A leucine on a helix of Fumarase D, from Yersiniaceae, stood out at the site considered here: three side chains of the starting design, a 94-residue minibinder, converged on it. All structures and binding outcomes below were computed, and none was measured in an experiment.

Target sequence: MVDEKAANQDDVHAVIGYAVALLLEAERPVHLHEIAALLKHEAEKASNEVFKHNCLNALRLIAEKMN

Starting binder sequence: SLKKALDKAIKLLKDLDEELGEEMEEELEELYEKFKNNLLFVYFIGGLKFILELDSDIKDEEKKIKKKKLIKKIFKRFKKLLKKLEDDDEENNN

The predicted pose of the binder on its target:
């Protein structure tokens, strides 16, 4: 019953939520371009390929919503 | 689904600290009923689950305490953010 595409979406939502949590911890505005900037930074620094892949997919999702 | 992610996050919270998990469960379920269609809430639940799953087999008590403090801080600030958004709506309704 579980859709594989839904599971991949959960991973993308998870890294977006992580960026939100980091912004909240830093008392920074939780806006889409702030989230995107943070995810870009995290993707550039990531040594974990799965995490990096999820960050890049999250950036694509956010870009679609911003346009 | 959001409900599955919420239930998993609550379970992981209770595994980390039973009292914290029970307290947050009540608050998270109330927020779910009000904000389940709010994109920010969906993202927050995903992020909470992610943080809880990260190093979920932590044995170091000092790292465990730091994770609990992080979760409490971000949840407190998230609740303030949601309350401010709700108050802005009421301001327009007179």
């Amino acid at each position: 019953m579980v859709d594989e595409k839904a599971a991949n979406q959960d991973d993308v939502h998870a890294v977006i939520g992580y960026a939100v949590a980091l912004l909240l911890e830093a008392e920074r505005p939780v806006h889409l371009h702030e989230i995107a900037a943070l995810l870009k930074h995290e993707a550039e620094k990531a040594s974990n390929e799965v995490f990096k892949h999820n960050c890049l997919n999250a950036l694509r999702l956010i870009a679609e919503k911003m346009n | 689904s959001l409900k599955k992610a919420l239930d998993k996050a609550i379970k992981l919270l209770k595994d980390l600290d039973e009292e914290l998990g029970e307290e947050m469960e009540e608050e998270l379920e109330e927020l779910y009923e009000k904000f389940k269609n709010n994109l920010l809430f969906v993202y927050f639940i995903g992020g909470l689950k992610f943080i809880l799953e990260l190093d979920s087999d932590i044995k170091d008590e000092e790292k465990k305490i730091k994770k609990k403090k992080l979760i409490k801080k971000i949840f407190k600030r998230f609740k303030k953010l949601l309350k401010k958004l709700e108050d802005d709506d009421e301001e327009n309704n007179n």

That leucine, target L24, met binder F44 from helix 3 and binder R77 and F78 from helix 4. Each candidate was compared with the working design, meaning the best binder so far, and its mutations were carried forward only if it improved on that design.

## Candidate 1: I74F+R77K

The I74F+R77K mutations severely compromised predicted affinity. On binder helix 4, I74 had rested against target A21 and E25, while R77 had hydrogen-bonded to the backbone of target L24 and E25 and formed a salt bridge with E27. The variant could not be placed reliably. Phenylalanine may have been too bulky, and lysine lacks arginine's spread of hydrogen-bond donors, but the two effects were not separated.

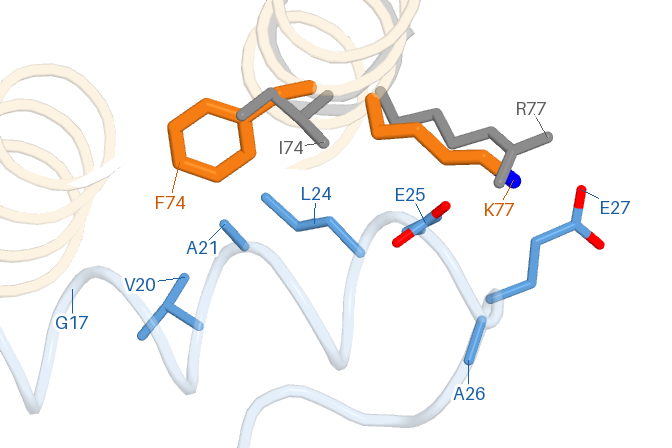
I74F+R77K laid onto the earlier design's pose near target A21, L24, E25 and E27, with old side chains gray, new ones orange and target residues blue. Each close-up shows one of several predicted models, with close polar atoms joined by dashes; a bond that most other predictions lack is treated as absent in the text.

## Candidate 2: F44M+G47Y

With F44M+G47Y in helix 3, the binder was predicted to bind far less readily. F44 had covered target L24, and G47 had lain just within reach of target H13, A14, G17 and Y18. No dependable complex emerged. There was probably no room for tyrosine where the helices ran so close, although losing the F44 ring may also have mattered.

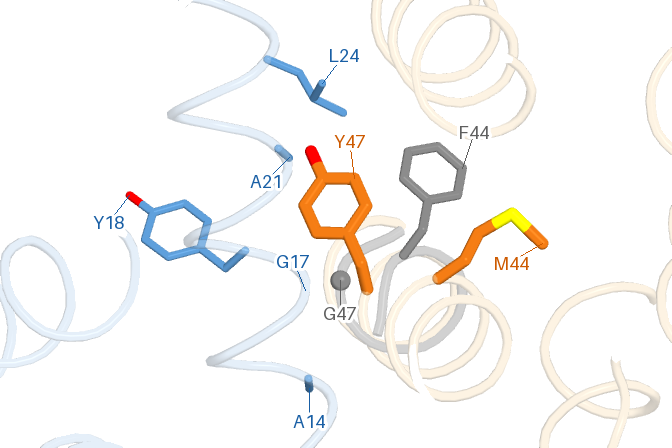
F44M+G47Y beside target A14, G17, Y18, A21 and L24.

## Candidate 3: S1A

When the binder carried S1A, its computed affinity held about steady. The N-terminal serine had only grazed target D10, and alanine made no lasting contact, so there was apparently little to lose. Serine stayed.

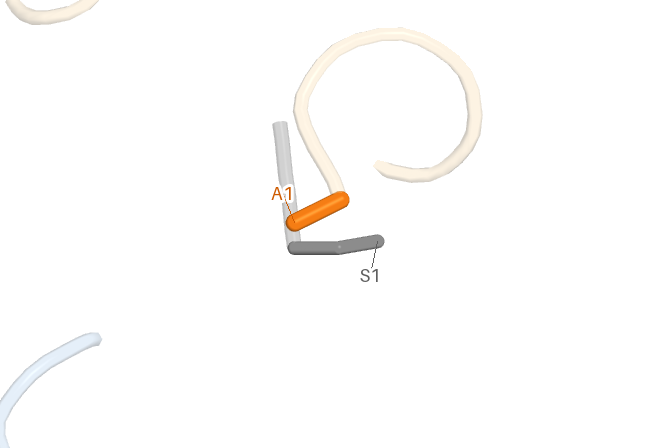
S1A, with no target residue near enough to be drawn.

## Candidate 4: F44L

The F44L variant was predicted to associate less readily than the working design. Phenylalanine had leaned on target L24, whereas with leucine the binding mode became uncertain. Since leucine is also hydrophobic, the size or flat face of the ring seemed to matter.

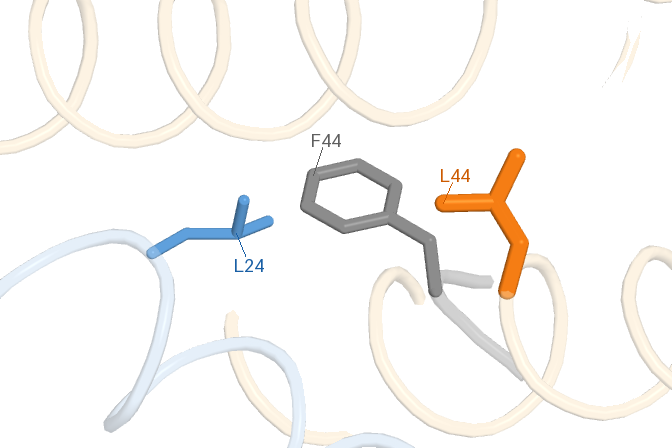
F44L next to target L24.

## Candidate 5: G46H

The G46H mutation greatly boosted predicted affinity. Glycine at this helix 3 position had scarcely reached target A14. Histidine lay against target D10, H13 and A14, and binder S1 gained a hydrogen bond to D10. The polar ring plausibly filled an empty space beside polar neighbors, and replacing glycine may also have steadied the helix. G46H entered the working design.

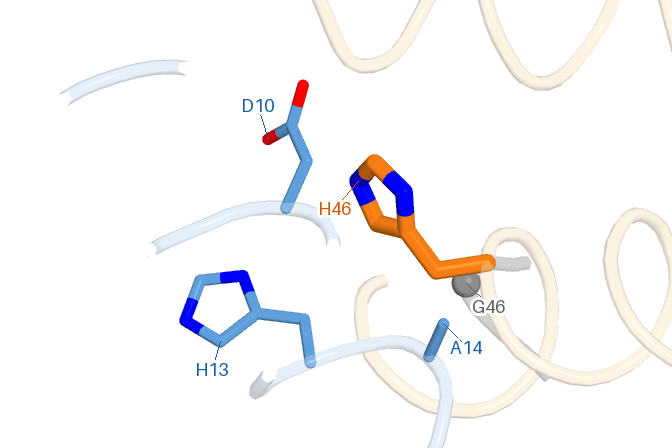
G46H with target D10, H13 and A14.

## Candidate 6: S1K

Given S1K, the binder was expected to bind less readily. Serine's newly acquired hydrogen bond to target D10 disappeared, and lysine only brushed target Q9 and D10. A long, flexible side chain at the terminus seemed a poor substitute for that bond, despite a charge complementary to the aspartate.

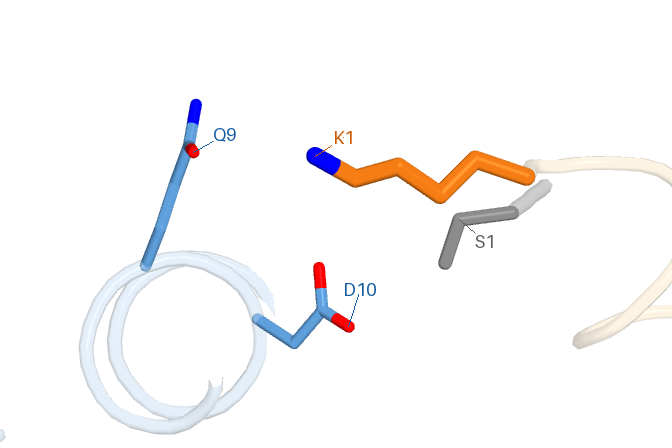
S1K near target Q9 and D10.

## Candidate 7: F44N+F78M

Once the binder carried F44N+F78M, its modelled affinity fell sharply. Both phenylalanines had pressed on target L24, one from each contacting helix, and without them no trustworthy arrangement was found. Stripping the aromatic cover from that leucine was a likely cause, though neither mutation could be blamed alone.

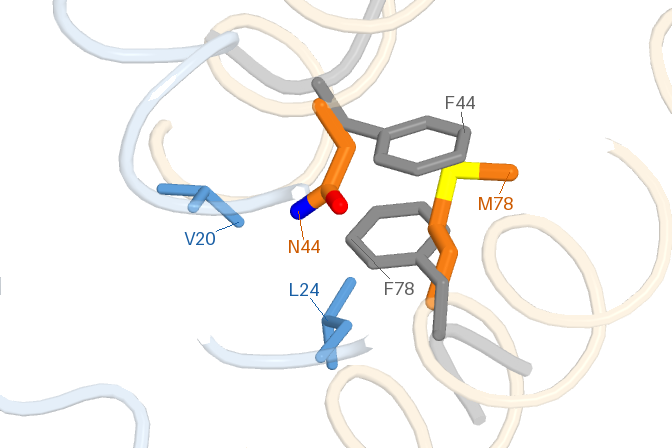
F44N+F78M laid onto the earlier design's pose, with target V20 and L24.

## Candidate 8: L81F

The L81F variant associated less readily in the prediction. Leucine at this helix 4 position had touched target V30, and so did phenylalanine. The contacts did not explain the decline.

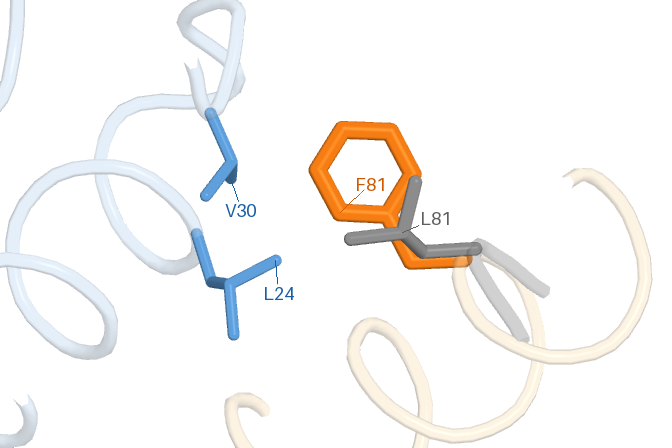
L81F beside target L24 and V30.

## Candidate 9: K8R+L39E

The K8R+L39E mutations raised predicted affinity. Position 8, on binder helix 1, had no persistent target contact before or after. On helix 3, L39 had lain against target K65, and glutamate now formed a salt bridge with it. That charge pairing was the likelier explanation, but it was never tested alone. Both mutations were carried forward.

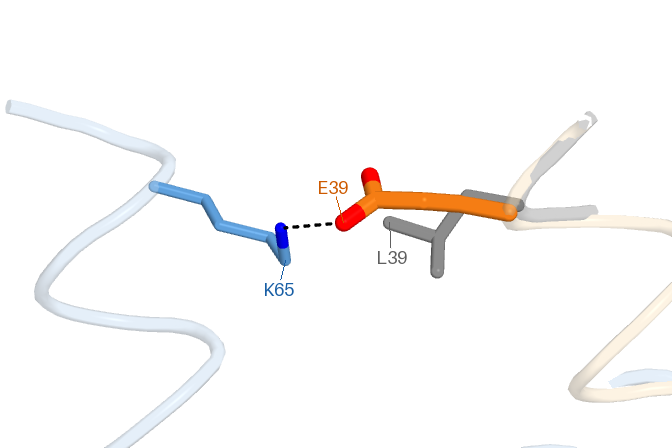
L39E with target K65.

## Candidate 10: I74Y

Bearing I74Y, the binder was predicted to bind much less readily. In the working design, isoleucine had fitted against target A21, L24 and E25; with tyrosine, the binder had no reliable placement. Together with the earlier candidate containing I74F, this suggested too little space for an aromatic ring.

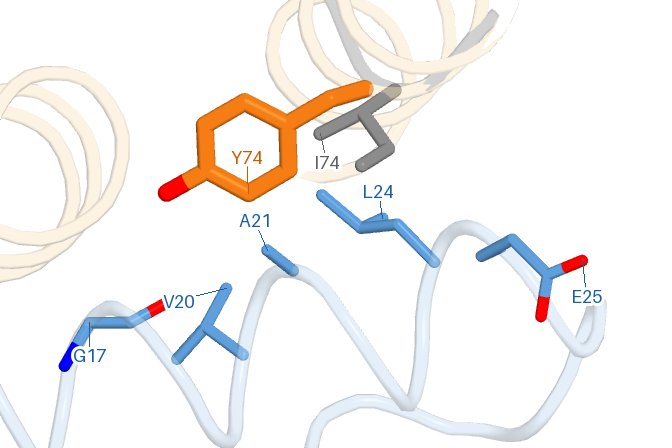
I74Y laid onto the earlier design's pose, near target A21, L24 and E25.

## Candidate 11: Y43H+L81E

When the binder carried Y43H+L81E, its computed affinity dropped steeply. Histidine on helix 3 kept tyrosine's contacts with target H13 and I16. Glutamate, however, gave up leucine's contact with target V30 and only skimmed L24, while binder H46 lost touch with target D10. A charge probably suited that hydrophobic patch poorly, though the smaller ring at 43 may have contributed.

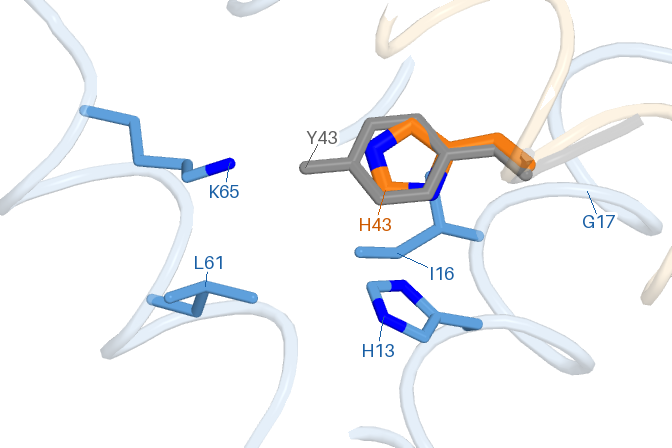
Y43H among target H13, I16, G17, L61 and K65.

## Candidate 12: I74V

The I74V variant was predicted to associate about as readily as the working design. Valine preserved the contacts with target A21, L24 and E25, although binder F44 came away from L24. A slightly smaller branched side chain appeared acceptable here, but it offered no gain and isoleucine stayed.

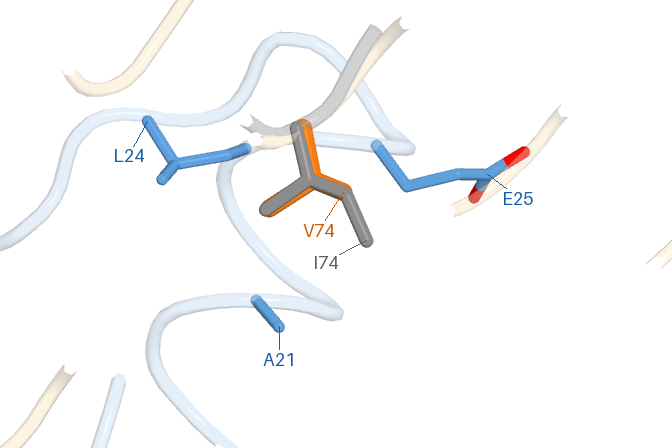
I74V with target A21, L24 and E25.

## Candidate 13: H46G

The H46G mutation heavily compromised modelled affinity. Returning to glycine exchanged histidine's packing against target D10, H13 and A14 for a faint touch on A14. This reversal supported the view that the histidine side chain was a major part of the interface.

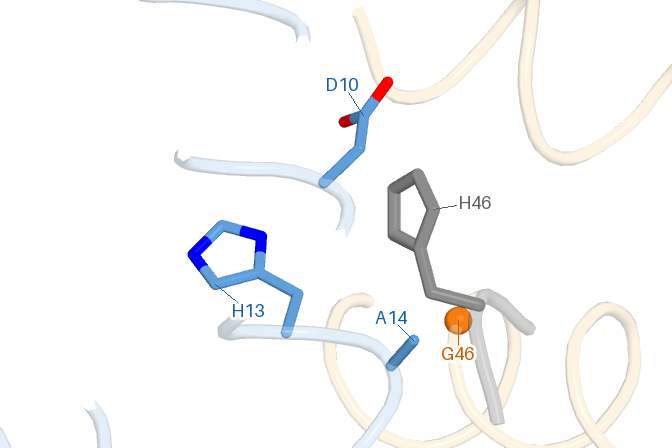
H46G near target D10, H13 and A14.

## Candidate 14: F50Y

With F50Y, the binder was expected to bind much as before. Either ring on helix 3 sat against target A14, Y18 and F51, so the added hydroxyl seemed to be accommodated without contributing. Phenylalanine was retained.

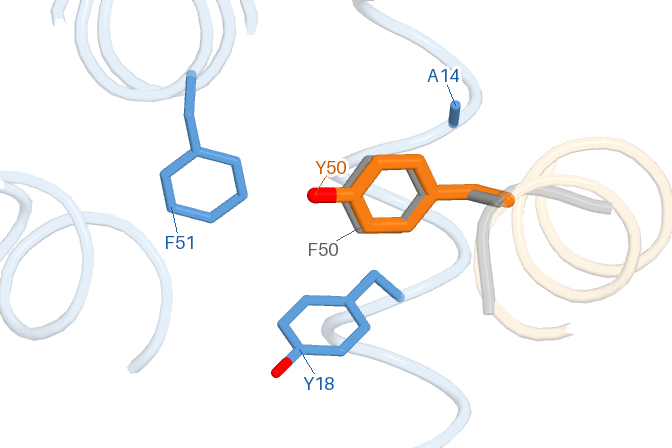
F50Y beside target A14, Y18 and F51.

## Candidate 15: F44R

Once the binder carried F44R, its predicted affinity fell a long way. Phenylalanine's contact with target L24 gave way to a complex too uncertain to interpret. Placing a charge against leucine was probably costly, and the result again pointed to a preference for the phenyl ring.

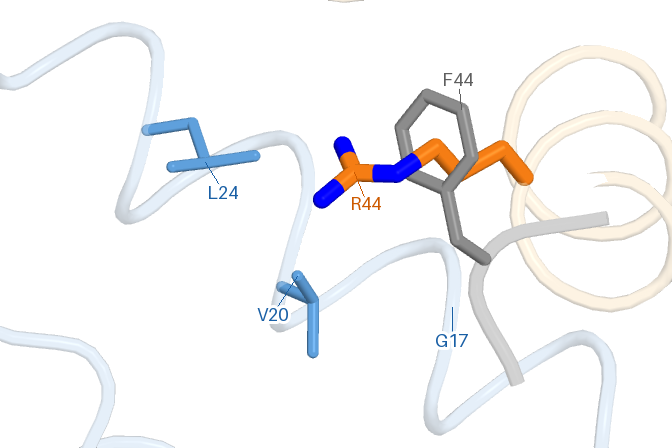
F44R with target G17, V20 and L24.

## Candidate 16: L40P

The L40P variant was computed to associate less readily. Leucine had rested on target V20, whereas proline made no stable contact, and binder F44 also lost its hold on target L24. Proline cannot donate a backbone hydrogen bond, so it may have distorted helix 3 as well as removing hydrophobic surface.

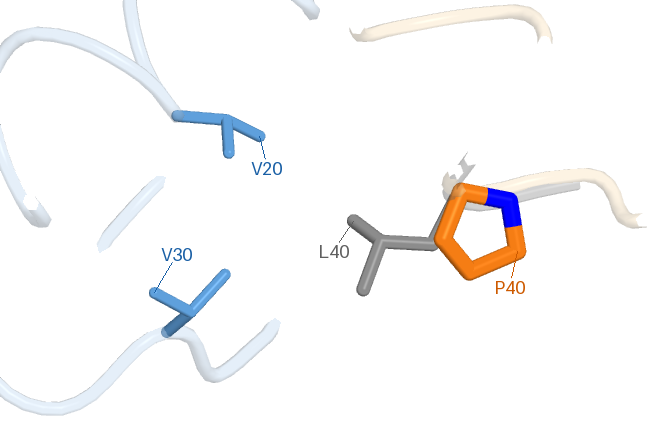
L40P near target V20 and V30.

## Candidate 17: F78E

The F78E mutation weakened predicted affinity. Phenylalanine had sat firmly against target L24, which glutamate hardly reached. Binder L40 also lost target V20, and binder H46 lost target D10 and A14. A charge at this hydrophobic spot on helix 4 may therefore have shifted the seating of helix 3.

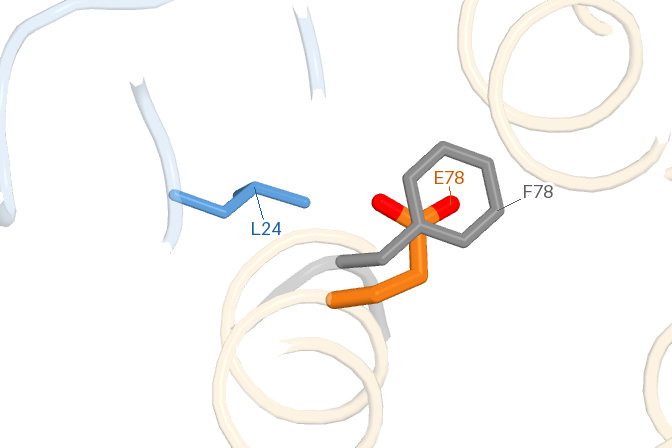
F78E next to target L24.

## Candidate 18: Y43F+K73P

Given Y43F+K73P, the binder was predicted to bind roughly as before. Phenylalanine maintained tyrosine's contacts with target H13 and I16, while proline on helix 4 gave up lysine's contact with target E25. Neither the hydroxyl nor that lysine appeared essential, although opposing effects could have cancelled. Neither mutation was kept.

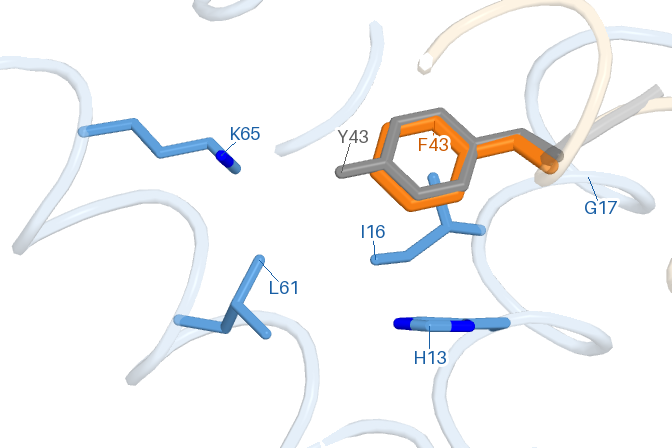
Y43F among target H13, I16, G17, L61 and K65.

## Candidate 19: Y43W

When the binder carried Y43W, its computed affinity rose. Tryptophan retained tyrosine's contacts with target H13 and I16 and extended to L32, I62 and K65. Binder E39 also now packed against K65, in addition to their salt bridge. The larger indole probably reached hydrophobic surface that single rings had left uncovered. Y43W was kept.

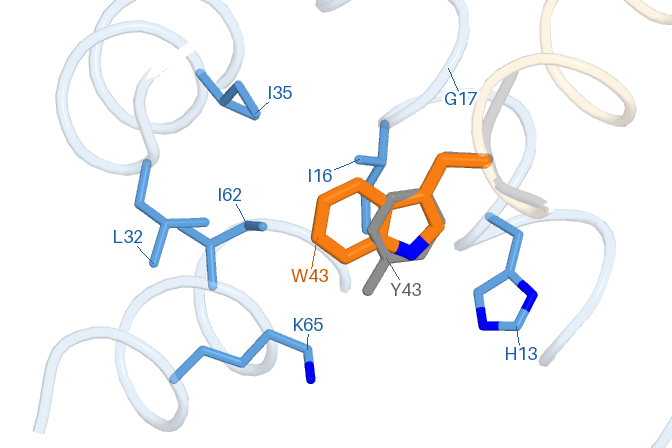
Y43W with target H13, I16, L32, I62 and K65.

## The final design and what the target favored

The best design overall was candidate 19, which carried K8R+L39E+Y43W+G46H relative to the start. It was predicted to bind far better than the starting binder, and its interface was modelled with confidence.

Final binder sequence: SLKKALDRAIKLLKDLDEELGEEMEEELEELYEKFKNNELFVWFIHGLKFILELDSDIKDEEKKIKKKKLIKKIFKRFKKLLKKLEDDDEENNN

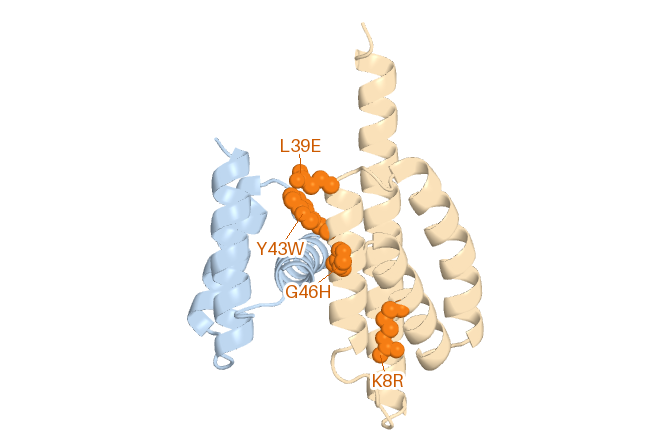
The whole final complex, with the target pale blue, the binder pale orange and the side chains that differ from the start as orange spheres.

The predictions favored a largely hydrophobic face on binder helices 3 and 4, with polar side chains where the target offered charges. The clearest gains came from histidine at binder position 46, against target D10, H13 and A14, and tryptophan at 43, reaching from target H13 and I16 to L32, I62 and K65. Glutamate at binder position 39 appeared to suit target K65, with the caveat that it arrived alongside K8R.

Around target L24, the predictions favored phenylalanine at binder positions 44 and 78 and a compact branched residue, isoleucine or valine, at 74. Binder leucines 40 and 81 suited target V20 and V30, respectively, and either phenylalanine or tyrosine served at 50. Binder R77 seemed worth preserving for its backbone hydrogen bonds and its salt bridge to target E27, although it was never changed alone.

On the binder, the predictions argued against glycine at 46, aromatic rings at 74 or 81, charges at 44 or 78, proline at 40 and lysine at 1. Even leucine fell short at 44. Bulk at 47 and a charge at 81 also looked best avoided, though that evidence came only from paired mutations.